The target is a Fur family transcriptional regulator from Siphonobacter.

Target sequence: MHSINHRIDAYCMERGIRKSIKRNQVATVLERIHESMDAEQVWLLLKKNHFQISIGAVYQALNWLVEHGFVEKQIQSDRKFIYQLSSSELNTSSVSGNEHSL

Starting nanobody, numbered sequentially: DVQLVESGGGLVQPGGSLRLSCAYSGSTSNIYEVDWYRQAPGKERELVAGITSLGGLFADSTNYADSVKGRFTISRDSAKNTVYLQMNSLKPEDTAVYYCNAKSIRRGGTYDYWGQGTQVTVSS

Predicted starting complex, target first:
């Protein structure tokens, strides 16, 4: 059982892609919260946990994660998108279902 | 739906200690923060302490009102679905009903759940 961060790191290593702490932290928020979120909600949770990141960097991280198959993007309304881990990543990350409780 | 039950309140002398517990149950996935609030008679409810947990690479994040820093400590036991407020060096001005509040996130916003409260009285 491997965290989303471990899987992203392995993916990047296999393909010679440079790692990004910002991508990993965004993915961790999506793994922790078992719900679709918009980018502002992800940004809020990162800030509450003292991770300094601009909203623009959150969008860049989310776009990369979508492009590389880790995150699914859906339309919530005309001009709003919501994000969650892809179904393959959800099945791998959340075996017990209790890891998302405080 | 989330249910919150506070316990551990009571009467204590100034300088004494109490430990409050907030047990949460029900649909507890997506709870990312549990806070303690208090309300004294004739006053507005105020935040006392909070704990946020994202798991993974993130350590728990705690925050405190200035009036309680150094005297109160918030902590959690996730195996028991319980958050604690250790209150030391209690003062008469800490007298209030203490409420537990849980925050969850879902599509469409943040949602709050409240307990019924537990009375803390600090008096000679």
């Amino acid at each position: 059982m491997h965290s989303i961060n471990h899987r992203i790191d392995a993916y990047c290593m296999e393909r010679g892609i440079r790692k990004s702490i910002k991508r990993n932290q965004v993915a961790t928020v999506l793994e922790r919260i078992h719900e679709s979120m918009d980018a502002e909600q992800v940004w809020l949770l990162l800030k509450k946990n003292h991770f300094q990141i601009s909203i623009g960097a959150v969008y860049q991280a989310l776009n990369w994660l979508v492009e590389h198959g880790f995150v699914e993007k859906q339309i919530q309304s005309d001009r709003k998108f919501i994000y969650q881990l892809s179904s393959s990543e959800l099945n791998t990350s959340s075996v017990s279902g209790n890891e998302h409780s405080l | 739906d989330v249910q919150l039950v506070e316990s551990g309140g009571g009467l204590v002398q100034p300088g004494g200690s109490l430990r409050l517990s907030c047990a949460y149950s029900g649909s507890t996935s997506n709870i990312y923060e549990v806070d303690w609030y208090r309300q004294a008679p004739g006053k507005e409810r105020e935040l006392v302490a909070g704990i946020t947990s994202l798991g993974g690479l993130f350590a728990d994040s705690t925050n405190y009102a200035d009036s309680v820093k150094g005297r109160f400590t918030i902590s959690r036991d996730s195996a028991k679905n319980t958050v604690y407020l250790q209150m030391n060096s209690l003062k008469p001005e800490d007298t209030a009903v203490y409420y537990c509040n849980a925050k969850s996130i879902r599509r469409g916003g943040t949602y709050d759940y409240w307990g019924q409260g537990t009375q803390v009285t600090v008096s000679s």

All structures and outcomes below are computed predictions and may not reflect real binding.

## Variant 1: T110->N

The binder's T110, in CDR3, makes no steady target contact. Against the starting design, the predicted outcome of T110->N is a gain. N110 hydrogen bonds to target Q41, probably because its amide reaches a partner that threonine could not. This variant becomes the current lead.

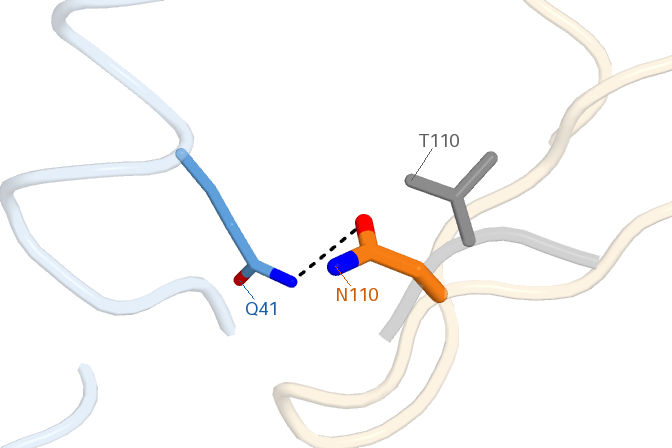
T110->N beside target Q41, with the old side chain gray, the new one orange and target residues blue. In every panel, a dashed line is a polar contact in that particular model; the discussion ignores those that don't recur across predictions.

## Variant 2: R106->G, G108->S, N110->I

In CDR3, R106 lies against target E35, G108 uses its backbone to hydrogen bond with target S36 and Q41, and N110 also bonds to Q41. These substitutions reduce predicted affinity, and no reliable pose emerges. Isoleucine cannot replace the amide's hydrogen bond, though any of the three could be responsible.

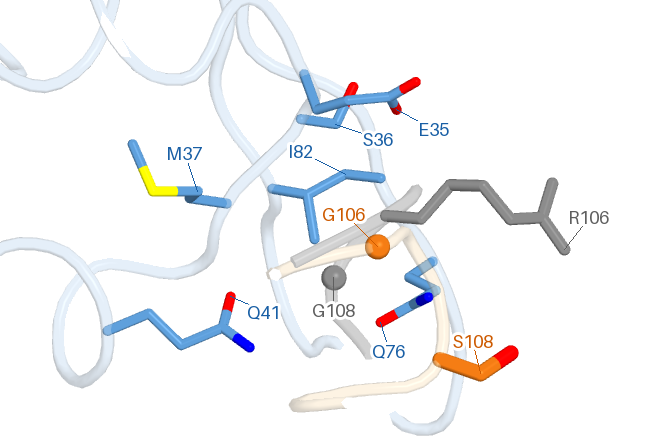
G108->S and R106->G overlaid on the earlier pose, near target E35, S36 and Q41.

## Variant 3: I31->Q, E33->R, L54->G

In CDR1, I31 makes a backbone hydrogen bond to target R32, and E33 forms a salt bridge with target K48. L54 in CDR2 rests on target R32, L45 and N49. This variant is predicted to bind far worse, with no dependable pose. Placing a positive charge opposite K48 and removing leucine's packing are both plausible causes.

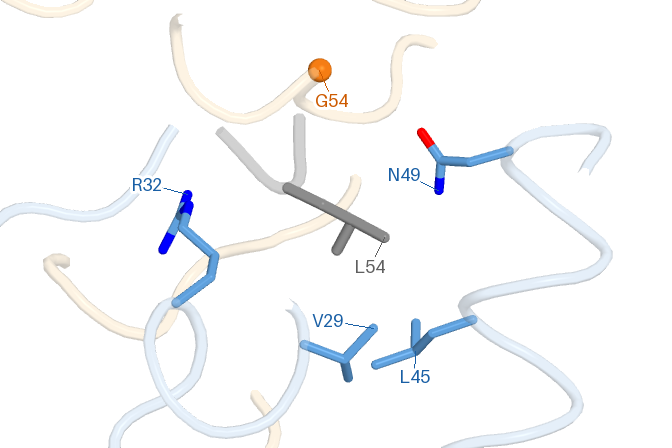
L54->G overlaid on the earlier pose, near target R32, L45 and N49.

## Variant 4: I51->L, R106->D, G108->I

I51 in CDR2 grazes target L102, while R106 and G108 meet the target at E35, S36 and Q41. With these mutations made, the current lead is expected to remain the better binder. The variant's pose is uncertain. Aspartate may repel E35, and isoleucine may crowd the backbone contacts, but neither is tested alone.

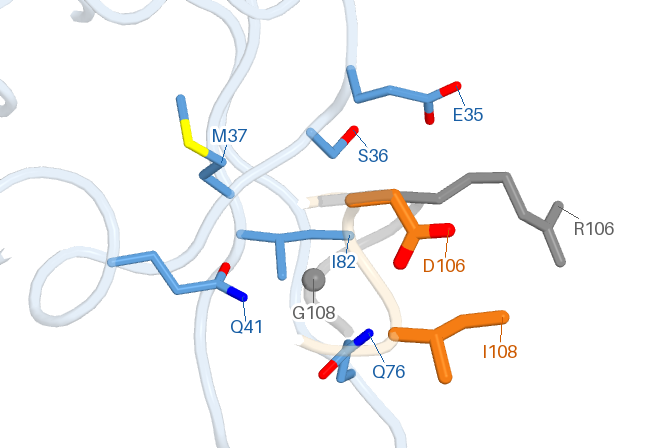
G108->I and R106->D near target E35, S36 and Q41.

## Variant 5: G108->H

Here only G108 changes, at its backbone bonds to target S36 and Q41. The computed result is a loss. H108 gives up both bonds and merely brushes target Q76, while binder R106 trades its E35 contact for a backbone bond to Q41. Glycine probably allows a close approach that residues with side chains hinder.

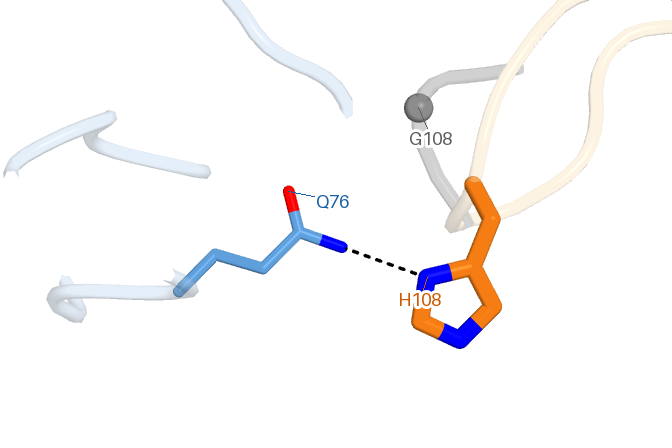
G108->H near target Q76, with the old binder overlaid on the new pose.

## Variant 6: S29->V, L57->I, S104->T

S29 in CDR1 contacts target E99, L57 in CDR2 now only skims target N5, and S104 in CDR3 has no steady partner. Together these mutations raise predicted affinity. I57 packs against target Q25, V29 lightly touches target N98, and T104 still has no partner. Better packing or stiffer loops from the beta-branched side chains may help, but the credit cannot be divided. All three enter the current lead.

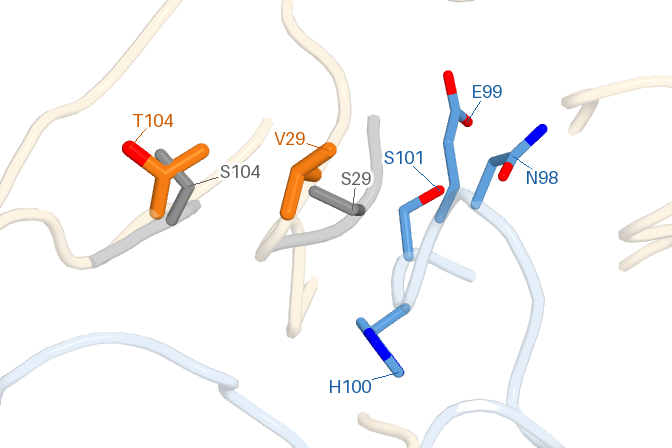
S29->V and S104->T, with target residues N98 to S101.

## Variant 7: I31->F, Y32->I, R107->S

The I31 backbone bonds to target R32, Y32 in CDR1 covers target I33 and L45, and the backbone of R107 in CDR3 bonds to target E35 and Q76. Relative to the current lead, the predicted outcome is a loss. I32 and S107 preserve their predecessors' contacts, but F31 only grazes target L102. Binder I31's bond to R32 disappears, as does that of S53, suggesting that the loops sit differently.

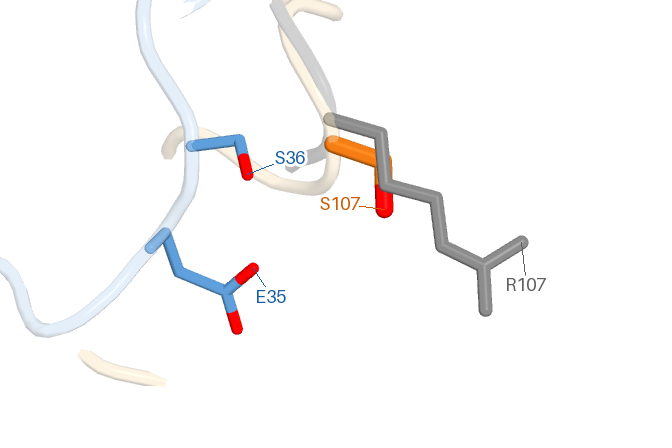
R107->S near target E35 and S36.

## Variant 8: I31->V, R106->S, N110->S

These binder positions contact target R32, E35 and Q41, respectively. The substitutions lower modelled affinity. V31 keeps its backbone bond and adds packing against target L102, and S110 still bonds to Q41. However, S106 scarcely reaches E35, and binder R107 loses its bond there. A looser hold on E35 is one possible explanation.

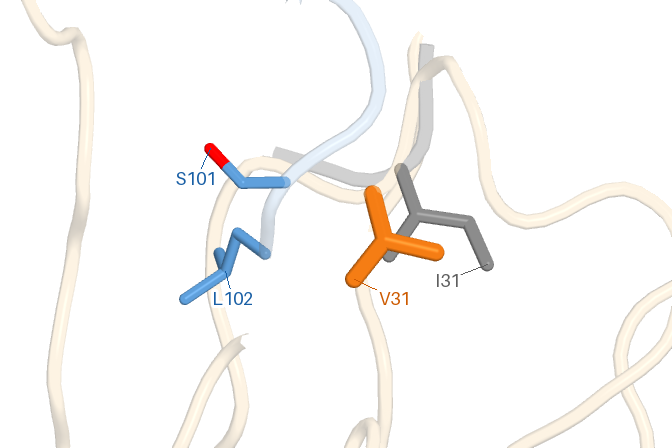
I31->V near target S101 and L102.

## Variant 9: Y32->V

The ring of binder Y32 lies across target I33 and L45. With valine there, the interface is predicted to bind far worse, and no credible pose is found. Valine is probably too small to cover this hydrophobic patch, which the larger isoleucine still reached in variant 7.

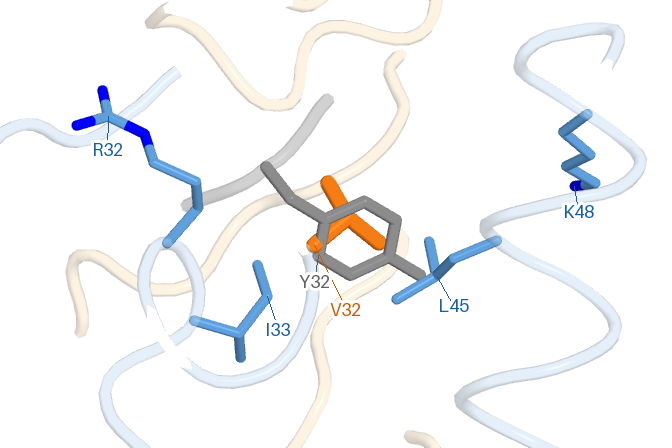
Y32->V near target R32, I33, L45 and K48.

## Variant 10: G55->N

G55 in CDR2 lightly touches target T28. The current lead is expected to outperform G55->N. N55 only brushes target R32 and L102. Binder Y32 shifts from target I33 toward K48, and binder Y24 and I31 each lose a hydrogen bond. The added side chain may displace its neighbors while contributing little itself.

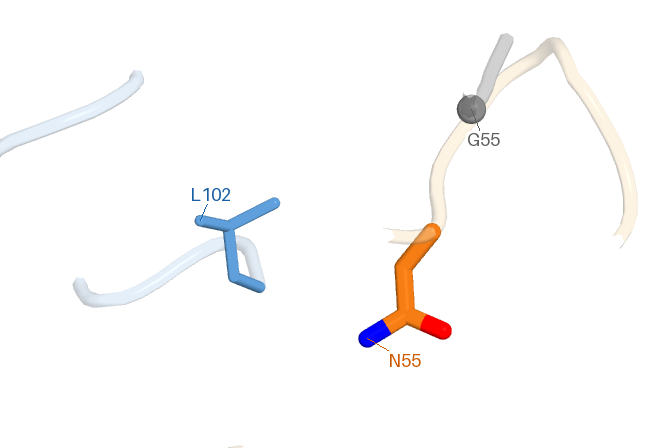
G55->N near target L102, with the old binder overlaid on the new pose.

## Variant 11: S53->K

S53 in CDR2 contacts target L102 and bonds through its backbone to target R32. The computed verdict is essentially no change, so the current lead stays. K53 finds no steady partner and binder Y24 leaves L102. New hydrogen bonds, from binder T52 to target N49 and from the L54 backbone to R32, may compensate.

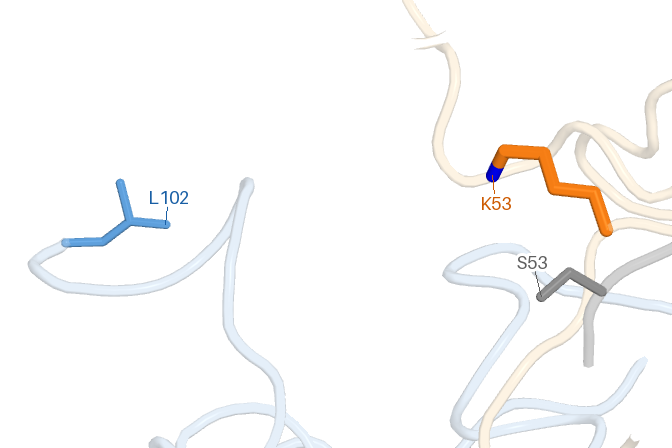
S53->K near target L102.

## Variant 12: N30->F

N30 in CDR1 makes only glancing contact with target R32 through E35. N30->F leaves predicted affinity about the same and is not kept. F30 packs against target I33 and H100, but binder I105 loses I33, and the backbone bonds to R32 rearrange. The ring seems to exchange one set of contacts for another.

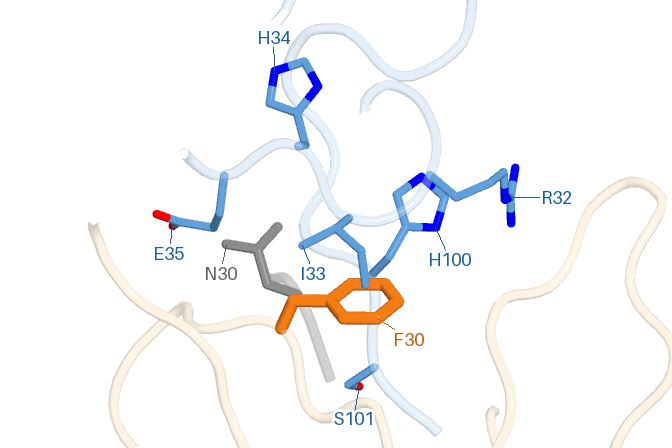
N30->F near target R32 to E35, H100 and S101.

## Variant 13: L54->I, K103->L, N110->Y

L54 packs against target L45 and N49, K103 in CDR3 grazes target K48, and N110 bonds to target Q41. The predicted outcome is a large loss, without a trustworthy pose. Isoleucine's different branching or tyrosine's bulk could spoil the fit, although the three effects cannot be separated.

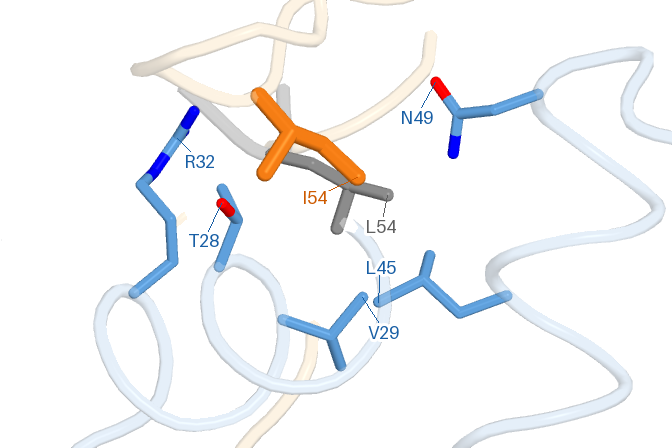
L54->I near target R32, L45 and N49.

## Variant 14: G56->P

G56 in CDR2 just reaches target T28. The substitution is roughly neutral for predicted affinity and is not carried forward. P56 has no steady target contact, so the loop apparently tolerates a rigid residue here without profiting from it.

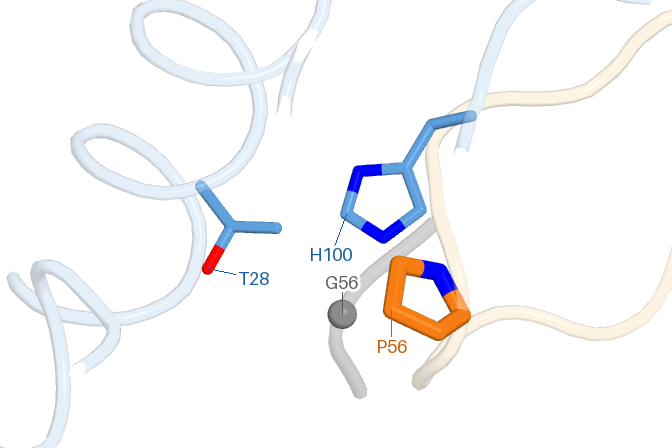
G56->P near target T28 and H100.

## Variant 15: F58->G

F58 in CDR2 nestles among target Q25, T28, L46 and F51. The glycine variant is predicted to bind worse. G58 keeps none of these contacts, and although binder I57 moves onto T28, it probably cannot replace the buried surface of an aromatic ring.

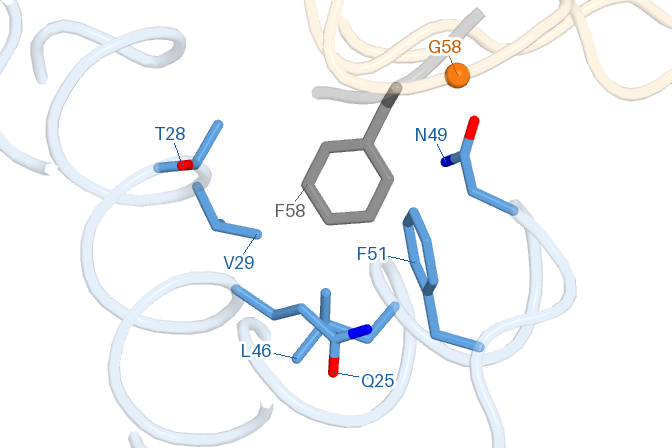
F58->G near target Q25, T28, L46 and F51.

## Variant 16: N30->K

Binder N30 again starts with only faint contacts along target R32 to E35. N30->K is expected to outperform the current lead by a wide margin. K30 packs against target I33 and hydrogen bonds to the backbone of target S101. Binder Y24 also contacts S101, and the backbones of binder S27 and T28 bond to target H100, while I31 and S53 lose their R32 bonds. Lysine offers both a hydrocarbon stem and a hydrogen bond donor, which phenylalanine lacks, and so may secure the target's C-terminal tail. The mutation is kept.

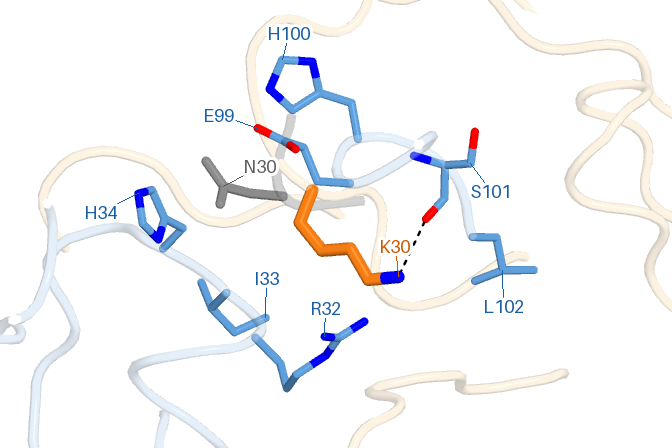
N30->K near target I33, H100, S101 and L102.

## What the target favors

The best design carries S29->V, N30->K, L57->I, S104->T and T110->N. It is predicted to bind far better than the starting nanobody, with a confidently modelled interface.

Final sequence: DVQLVESGGGLVQPGGSLRLSCAYSGSTVKIYEVDWYRQAPGKERELVAGITSLGGIFADSTNYADSVKGRFTISRDSAKNTVYLQMNSLKPEDTAVYYCNAKTIRRGGNYDYWGQGTQVTVSS

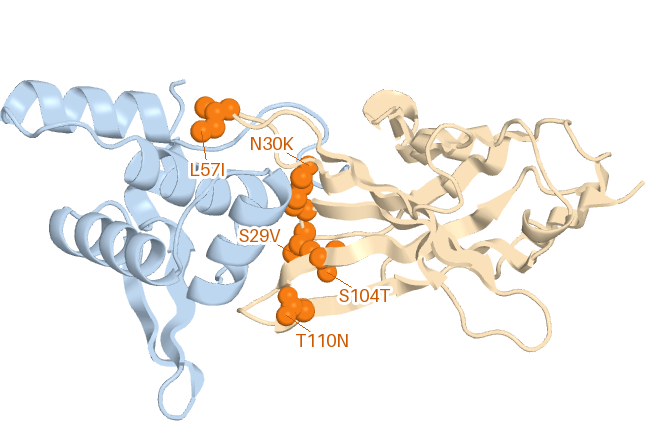
The final complex, with the target pale blue, the binder pale orange and the mutated side chains as orange spheres.

The predictions favor large hydrophobic binder residues against the target's helices: Y32 over I33 and L45, and F58 against T28, V29 and L46. L54 and I105 add to this packing, and E33 pairs with target K48, although none of these three is tested alone.

Around that core, they favor lysine at binder position 30 to link target I33 with the tail, asparagine at 110 to bond with Q41, and glycine at 108 for close backbone contact with S36. Positions 53 and 56 tolerate the replacements tried. The predictions argue against shrinking the aromatic residues at 32 and 58 or adding side chains at 55 and 108. Less certainly, because the evidence comes from combined mutations, they discourage removing R106 or placing like charges opposite target E35 and K48.